# Antibody Fv mutations against a Bacteroidota helix-turn-helix transcriptional regulator

Target sequence: MNDKAYTKWEEMSDKSLLDTIGDFIQSHRLTQNKTQNQVAKDAGISRSTLSLLERGEKVRIDSLIQVLRVLHLLYIMDVFKIQQEISPIEYAKIKKKQRKQASHPKSKNNKKTDVEW

Starting heavy (VH) and light (VL) chains, each numbered sequentially: VH: DVQLQESGPSLVKPSQTLSLTCSVTGDSIKIHYWSWIRKFPGNRLEYMGYVKRSGWTFYNPSLKSRISITRDTSKNQYYLDLNSVTTEDTATYYCANLDDGYWGQGTLVTVSA VL: DIVLTQSPATLSVTPGNSVSLSCRASQSIDDDLHWYQQKSHESPRLLIKYASELESGIPSRFRGRGRGTRFRLSINSVETEDFGMYFCQQDALGVATFGGGTKLEIK

Co-folded model of the target and the binder:
């Protein structure tokens, strides 16, 4: 776990956290050379909803998921996986195999959590 | 409502840094983008960049190596720094929020020896 | 960069007549095209957002239309306060750009 990152996030207001999500979405959309109209259409939401999201305003969580899908950002869902308890023997085998094998698309590296413990 | 006002020097020497301040009054809490735009002699407008409420910036690539846009939320102020100016940077500079169409009155900055 | 080309450069009109101003984009920008008016010694004034959405407080004689690469601003029955510069502006792909402007002047 990245306790340092969680501690920093815990000091931020909800408004600042929403701004962070909005900036992330906007940055990826612009890097992919896509207009708000293009992304909103493909995500099945209005342009005004996408604009609210990018400005850190409140939107439905399913709207966020649809935008993440259109921008190829669903790898973020990896942090929501529930880890299973494992025996010490199974843990040793998993650590031996655990490697960050494939990089994400060349436009972004994905910081995969290593399953340890 | 929201009002914007540019301030700073009207004369800057070549190679120096042009520094301007945008002072914001009124209910600005819902405004997310603070932009700088300049108007050259001959009525050509150039978008320079913005800073978001979050502190994120986006700069026109033509200016990227020379431009800095920052904010101080405690003072309700936004700043433009343009490094290494030349006479071609002579223009009227505006701070603006383009989402809602708020513009300052503009300030003429002349770059000359 | 997306280039916006405005025509004509100057448009002379007698008050009461109607005019149409043109803006062409170098590539499709959907409806991400906005219109501004700037009179002498004044700041730009937003007239129309997203090609056709009239801003609050702007007279209904102003109307925008277009999508893709071709856009027009129409002014029905021009009034004396309408003379000045008109700019189109886009921000579809991050870097905003402006057209070169159309000067609307009295004939």
């Amino acid at each position: 776990m990245n306790d340092k990152a969680y501690t920093k996030w815990e000091e931020m207001s909800d408004k600042s956290l929403l701004d962070t999500i909005g900036d992330f979405i906007q940055s990826h959309r612009l890097t992919q050379n896509k207009t708000q109209n293009q992304v909103a259409k493909d995500a099945g939401i209005s342009r005004s909803t996408l604009s609210l999201l990018e400005r850190g305003e409140k939107v439905r969580i399913d709207s966020l998921i649809q935008v993440l899908r259109v921008l190829h950002l669903l790898y973020i869902m990896d942090v929501f996986k529930i880890q299973q308890e494992i025996s010490p023997i199974e843990y040793a085998k998993i650590k031996k195999k655990q490697r960050k094998q494939a990089s994400h698309p060349k436009s972004k590296n994905n910081k995969k959590t290593d399953v340890e413990w | 409502d929201v009002q914007l006002q540019e301030s700073g020097p009207s004369l800057v020497k070549p190679s120096q840094t042009l520094s301007l301040t945008c002072s914001v009054t009124g209910d600005s809490i819902k405004i997310h983008y603070w932009s700088w735009i300049r108007k050259f002699p001959g009525n050509r407008l150039e978008y320079m960049g913005y800073v978001k409420r979050s502190g994120w910036t986006f700069y026109n690539p033509s200016l990227k190596s020379r431009i800095s846009i920052t904010r101080d939320t405690s003072k309700n102020q936004y700043y433009l720094d343009l490094n290494s100016v030349t006479t071609e940077d002579t223009a009227t500079y505006y701070c603006a929020n383009l989402d809602d169409g708020y513009w300052g009155q503009g300030t003429l900055v002349t770059v000359s020896a | 960069d997306i280039v916006l080309t405005q025509s004509p450069a100057t448009l002379s009109v007698t008050p009461g007549n109607s005019v149409s101003l043109s803006c062409r984009a170098s590539q499709s920008i959907d409806d991400d095209l906005h219109w501004y008016q700037q009179k002498s010694h004044e700041s730009p004034r937003l007239l129309i957002k997203y090609a056709s959405e009239l801003e609050s407080g702007i007279p209904s004689r102003f109307r925008g239309r277009g999508r893709g690469t071709r856009f027009r601003l129409s002014i029905n029955s021009v009034e004396t306060e309408d003379f000045g510069m008109y700019f189109c502006q886009q921000d579809a792909l991050g870097v905003a750009t402006f057209g070169g402007g159309t000067k609307l002047e009295i004939k």

All structures and binding changes here come from computation, and none has been checked by experiment.

## Heavy S54R and light D32E

This pair is predicted to bind far worse than the starting design, our reference for now. In the reference, heavy Ser54 (CDR-H2) rests against target Asp19 and hydrogen-bonds to Asp23, while light Asp32 (CDR-L1) forms a salt bridge with target Arg47. The variant has no reliable modelled pose, so neither mutation can be singled out.

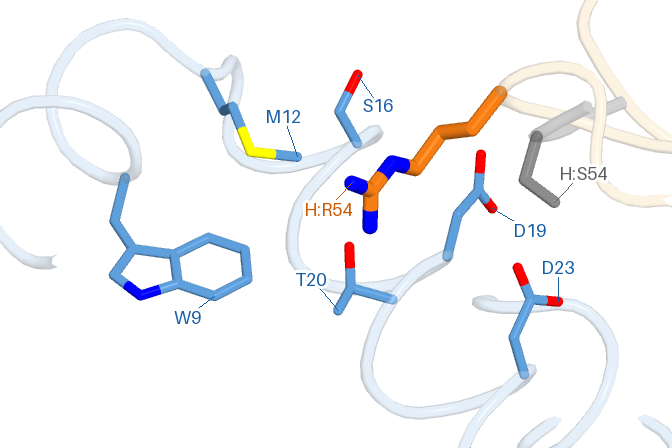
Heavy S54R overlaid on the reference pose near target Asp19 and Asp23, with the old side chain gray, the new one orange and target residues blue. The close-ups each come from a single predicted structure, whose polar contacts are dashed; the description keeps to bonds found in a majority of the models.

## Heavy D99E

Predicted affinity stays about level, and the reference stands. Neither acid makes a lasting target contact from this CDR-H3 position. Elsewhere, light Asp30 gains a hydrogen bond to target Thr35, and heavy Phe58 leaves target Leu30.

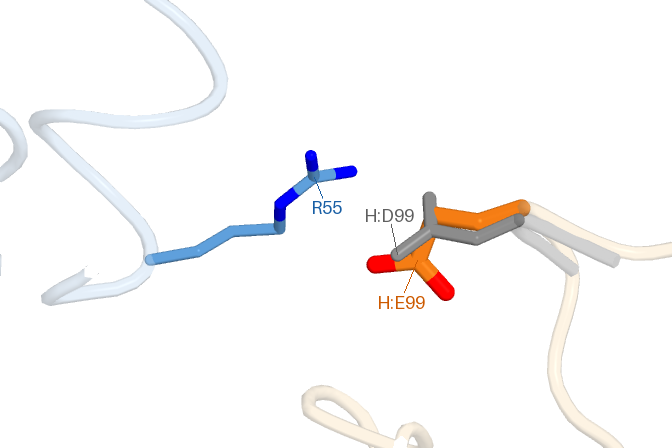
Heavy D99E with target Arg55.

## Heavy K52R, heavy D99E and light D32E

The result is a large predicted loss. In the reference, heavy Lys52 (CDR-H2) pairs with target Asp23 and hydrogen-bonds to Gln26 and the Glu54 backbone. Each mutation keeps its charge while lengthening the side chain, yet no dependable pose emerges to show what changes.

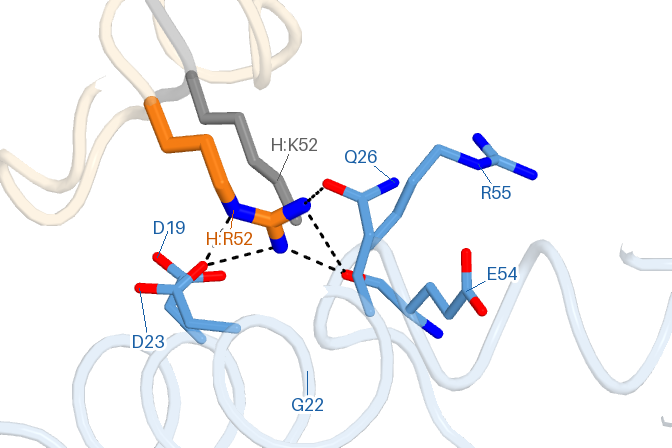
Heavy K52R among target Asp23, Gln26 and Glu54.

## Heavy Y33P, R53V and S54T

Predicted affinity falls steeply, and the pose is uncertain. Heavy Tyr33 (CDR-H1) normally hydrogen-bonds to target Gln26 and lies against Arg55, while heavy Arg53 (CDR-H2) forms a salt bridge with target Asp19. Proline and valine cannot supply those polar side-chain bonds, which may matter, although Ser54 changes too.

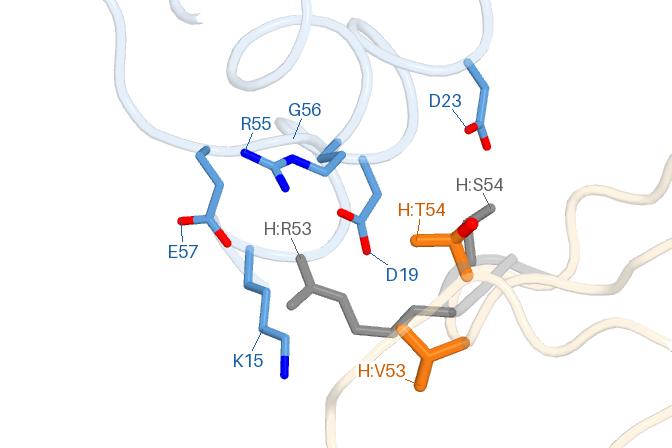
Heavy S54T and R53V overlaid on the reference pose near target Lys15, Asp19 and Asp23.

## Heavy K52R

Alone, this mutation is predicted to be harmful. Arginine keeps lysine's bonds to target Asp23, Gln26 and Glu54, but heavy Ser54 and Phe58 stop packing against target Asp19 and Leu30, respectively. The bulkier guanidinium group may be nudging the loop out of place.

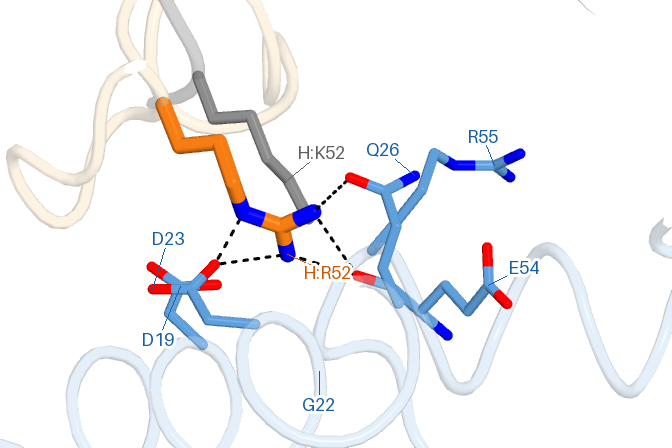
Heavy K52R beside target Asp23, Gln26 and Glu54.

## Heavy Y50R, heavy D99E and light D32E

The modelled interaction gets stronger, and all three mutations enter the new reference. Heavy Arg50 (CDR-H2) keeps tyrosine's hydrogen bond to target Gln26, while heavy Glu99 still has no steady partner.

Light Glu32 trades the Arg47 salt bridge for packing against target Asn37 and hydrogen bonds to its side chain and backbone, perhaps thanks to its longer reach. Light Asp31 also releases Arg47, which now hydrogen-bonds to light Tyr50. The credit belongs to the combination.

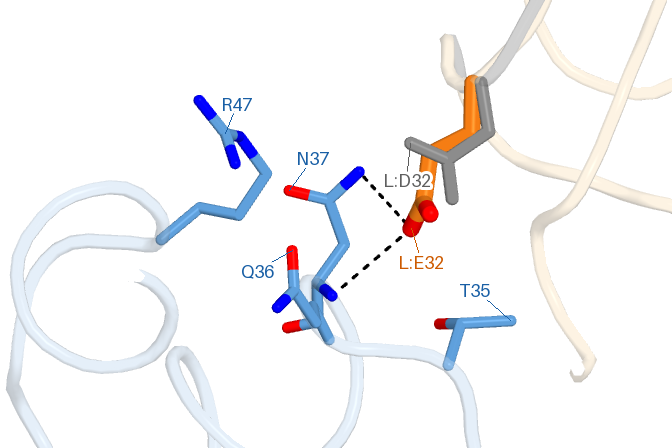
Light D32E with target Asn37 and Arg47.

## Heavy Y33Q and light Y50W

Together these are predicted to be very harmful. Heavy Gln33 only grazes target Gln26, and light Trp50 (CDR-L2) lies against target Arg47 without tyrosine's hydrogen bond. The pose also shifts: heavy Lys52 loses its Asp23 salt bridge, heavy His32 loses its hydrogen bond to target Glu57, and heavy Arg53 approaches the like-charged target Arg55. Either mutation could be responsible.

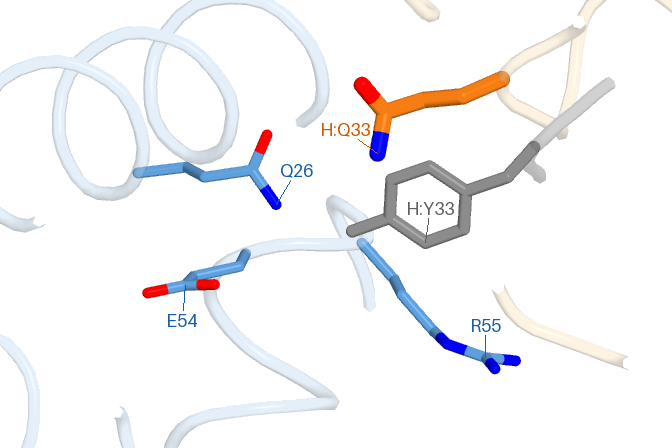
Heavy Y33Q near target Gln26 and Arg55.

## Heavy S54R

By itself, this gives a large predicted loss. Serine's hydrogen bond to target Asp23 is removed, and although arginine might seem suited to the nearby acids, no trustworthy pose shows it using them.

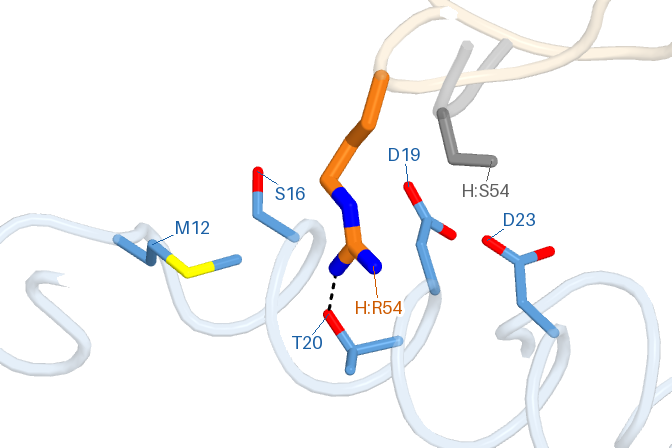
Heavy S54R near target Ser16, Asp19 and Asp23.

## Heavy F58L

Leucine is predicted to be helpful and is carried forward. Phenylalanine at this CDR-H2 position packs against target Leu30, whereas the smaller side chain hardly reaches it. Heavy Lys52 also loses its hydrogen bond to target Gln26, so the contacts do not explain the gain.

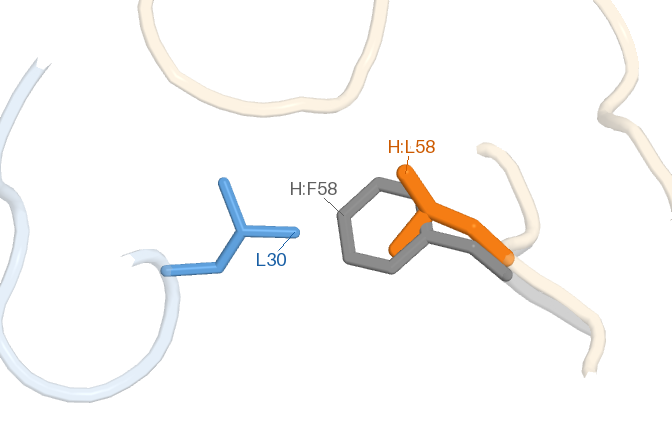
Heavy F58L beside target Leu30.

## Heavy S54R with Leu58 in place

This variant is predicted to bind much worse than the updated reference. Serine's bond to target Asp23 is again given up, with no credible pose to reveal a replacement.

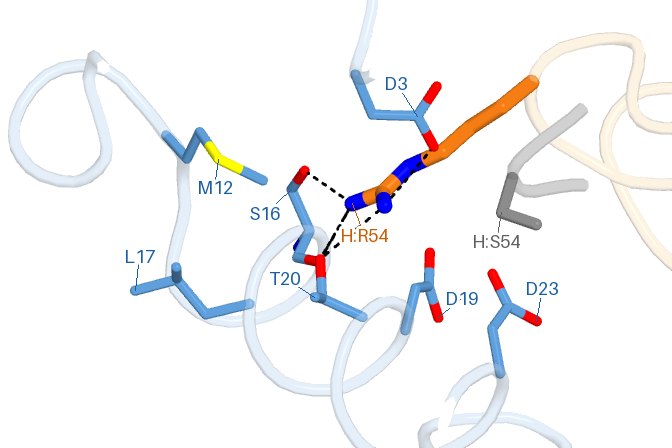
Heavy S54R with target Ser16, Asp19, Thr20 and Asp23.

## Heavy K52L and light Y50V

Predicted affinity falls sharply, and the pose cannot be trusted. Leucine lacks the charge that pairs heavy Lys52 with target Asp23, and valine lacks the ring and hydroxyl that light Tyr50 offers target Arg47. Either loss could contribute.

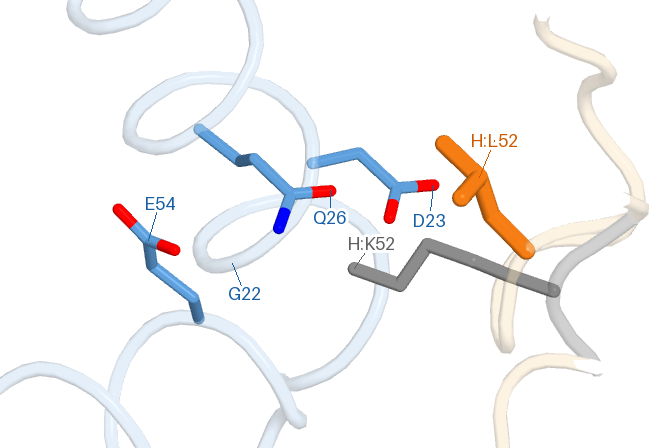
Heavy K52L overlaid on the reference pose near target Asp23, Gln26 and Glu54.

## Heavy Y33H

The modelled interaction gets weaker. Histidine keeps neither tyrosine's hydrogen bond to target Gln26 nor its packing against Arg55. Heavy Lys52 regains its Gln26 bond and light Ala92 meets target Thr35, but apparently these do not compensate in this variant.

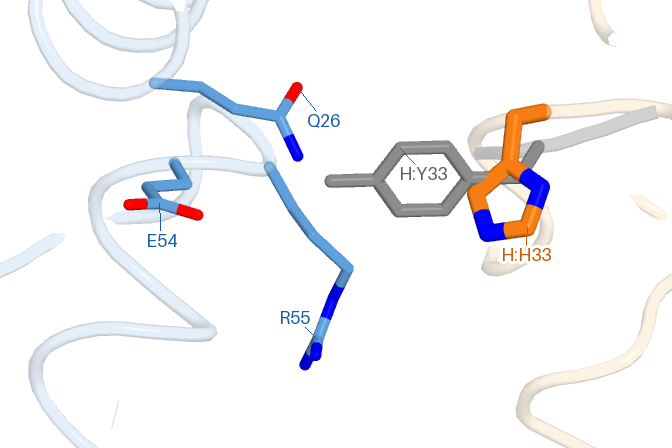
Heavy Y33H near target Gln26 and Arg55.

## Heavy I29E and S54R

The pair brings a predicted gain and becomes the reference. Heavy Ile29 (CDR-H1) has no steady target contact, while Glu29 just brushes target Lys15. Heavy Arg54 gives up serine's Asp23 bond and settles against target Ser16 and Asp19.

Since S54R alone is predicted to hurt this same background, Glu29 makes the difference to how it fares. Its negative charge may balance the added arginine or attract Lys15, but that is an inference, and I29E is not tested alone.

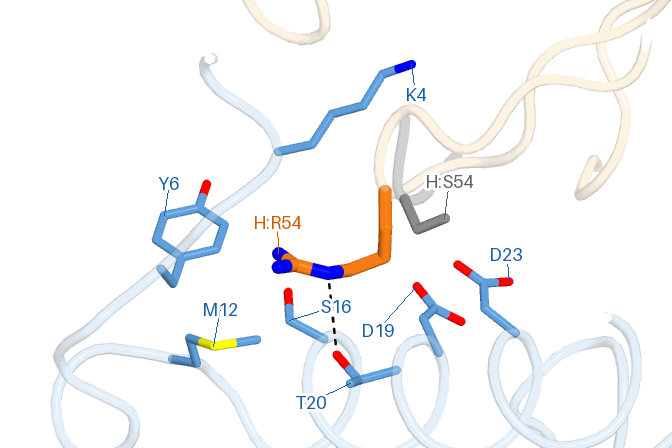
Heavy S54R among target Ser16, Asp19 and Asp23.

## Heavy R54S and W56L

These mutations are predicted to bind worse. Heavy Ser54 recovers its hydrogen bond to target Asp23 but does not reach Ser16. Heavy Trp56 (CDR-H2) spreads across target Asp23, Gln26 and Ser27, whereas leucine covers only Asp23. Reduced coverage of this helix is a plausible cause, though the two effects cannot be separated.

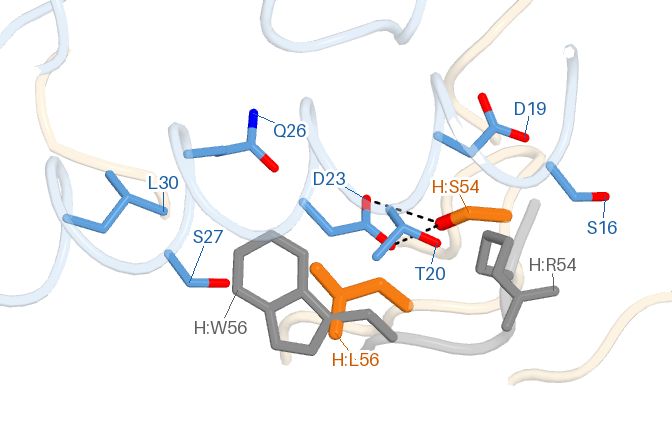
Heavy R54S and W56L along target Ser16, Asp19, Asp23, Gln26 and Ser27.

## Light Y50F

Removing the hydroxyl is predicted to be harmless, with no clear gain, so tyrosine stays. Phenylalanine loses the hydrogen bond to target Arg47 but still lies against it, suggesting that the ring matters more than the bond.

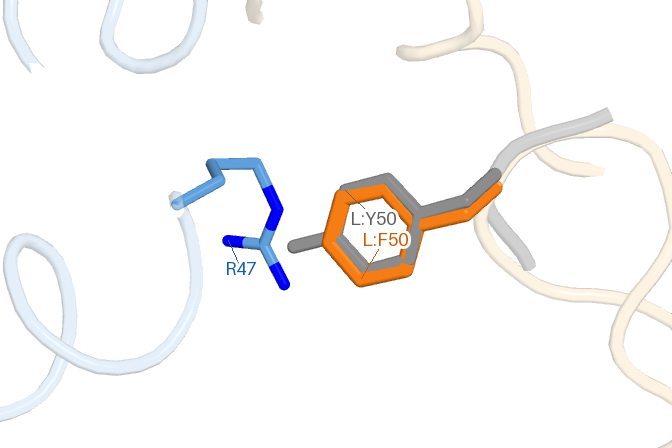
Light Y50F beside target Arg47.

## Heavy R53S, heavy R54K and light G94K

This combination is predicted to bind far worse. Heavy Ser53 loses arginine's salt bridge to target Asp19 and its packing against Lys15, and heavy Lys54 finds no steady partner. Light Lys94 (CDR-L3), like the glycine before it, only skims target Leu30, now brushing Asn33 too. Losing the hold around Asp19 probably contributes, but no mutation is isolated.

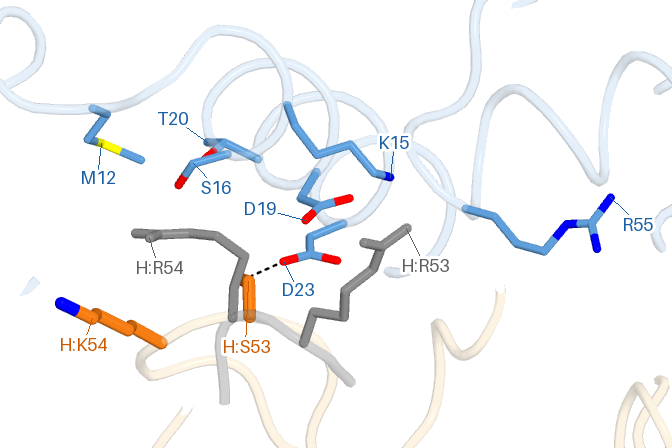
Heavy R54K and R53S near target Lys15, Ser16, Asp19 and Asp23.

## Heavy Y33S and G55S

Predicted affinity is essentially unchanged, and the reference is kept. Heavy Ser33 gives up tyrosine's contacts with target Gln26 and Arg55, while heavy position 55 (CDR-H2) makes no lasting contact either way. Possible compensation comes from heavy Lys52 bonding to Gln26, heavy Arg53 packing against Asp19, and the light Ala92 backbone bonding to target Arg29. Tyr33 thus appears replaceable in some settings.

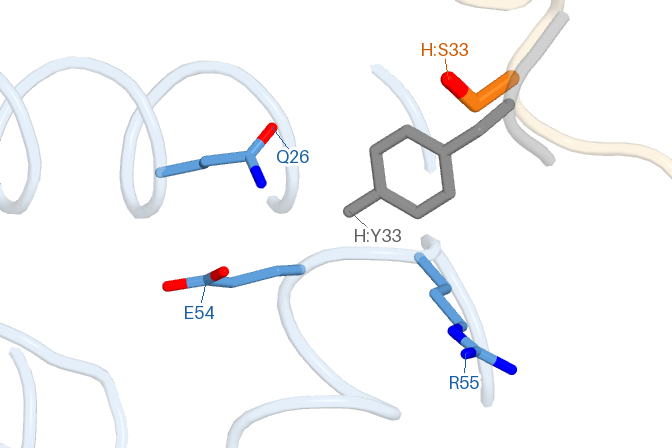
Heavy Y33S near target Gln26 and Arg55.

## The resulting design and what the target wants

The best design carries heavy I29E, Y50R, S54R, F58L and D99E with light D32E. It has a confidently modelled interface and is predicted to bind far better than the start.

Its sequences are: VH: DVQLQESGPSLVKPSQTLSLTCSVTGDSEKIHYWSWIRKFPGNRLEYMGRVKRRGWTLYNPSLKSRISITRDTSKNQYYLDLNSVTTEDTATYYCANLEDGYWGQGTLVTVSA VL: DIVLTQSPATLSVTPGNSVSLSCRASQSIDDELHWYQQKSHESPRLLIKYASELESGIPSRFRGRGRGTRFRLSINSVETEDFGMYFCQQDALGVATFGGGTKLEIK

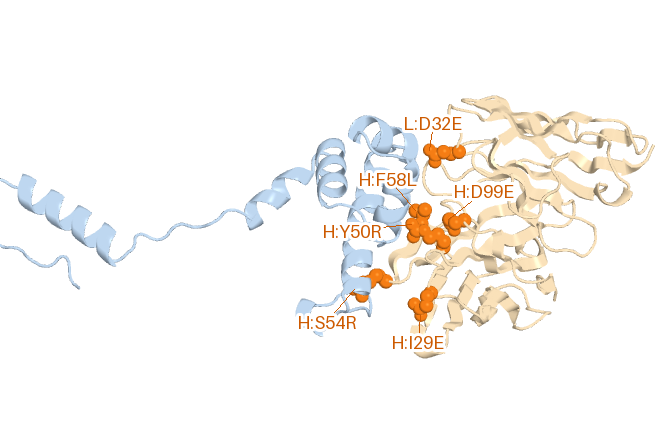
The whole final complex, with the target pale blue, the binder pale orange and side chains that differ from the start as orange spheres.

The predictions favor a basic CDR-H2 against the target helix bearing Asp19 and Asp23. Heavy Lys52 pairs with Asp23, Arg53 pairs with Asp19, and Trp56 lays a broad ring along the helix. Heavy Arg50 supplies a hydrogen bond to target Gln26, and leucine is preferred to phenylalanine at heavy 58. In CDR-H1, His32 and Tyr33 cover target Arg55, with His32 also bonding to Glu57.

On the light chain, the favored design offers hydrogen-bonding Asp31 and Glu32 to target Asn37, tyrosine at position 50 to Arg47 (phenylalanine does about as well), and Leu93 to the loop from Asn33 to Thr35.

The predictions argue against arginine at heavy 54 without Glu29, arginine at heavy 52 and histidine at heavy 33. They also disfavor combinations that strip the charge from heavy 52 or 53 or shrink Trp56. Complementary charge appears useful on this target, provided the side chain's shape and its neighbors suit it.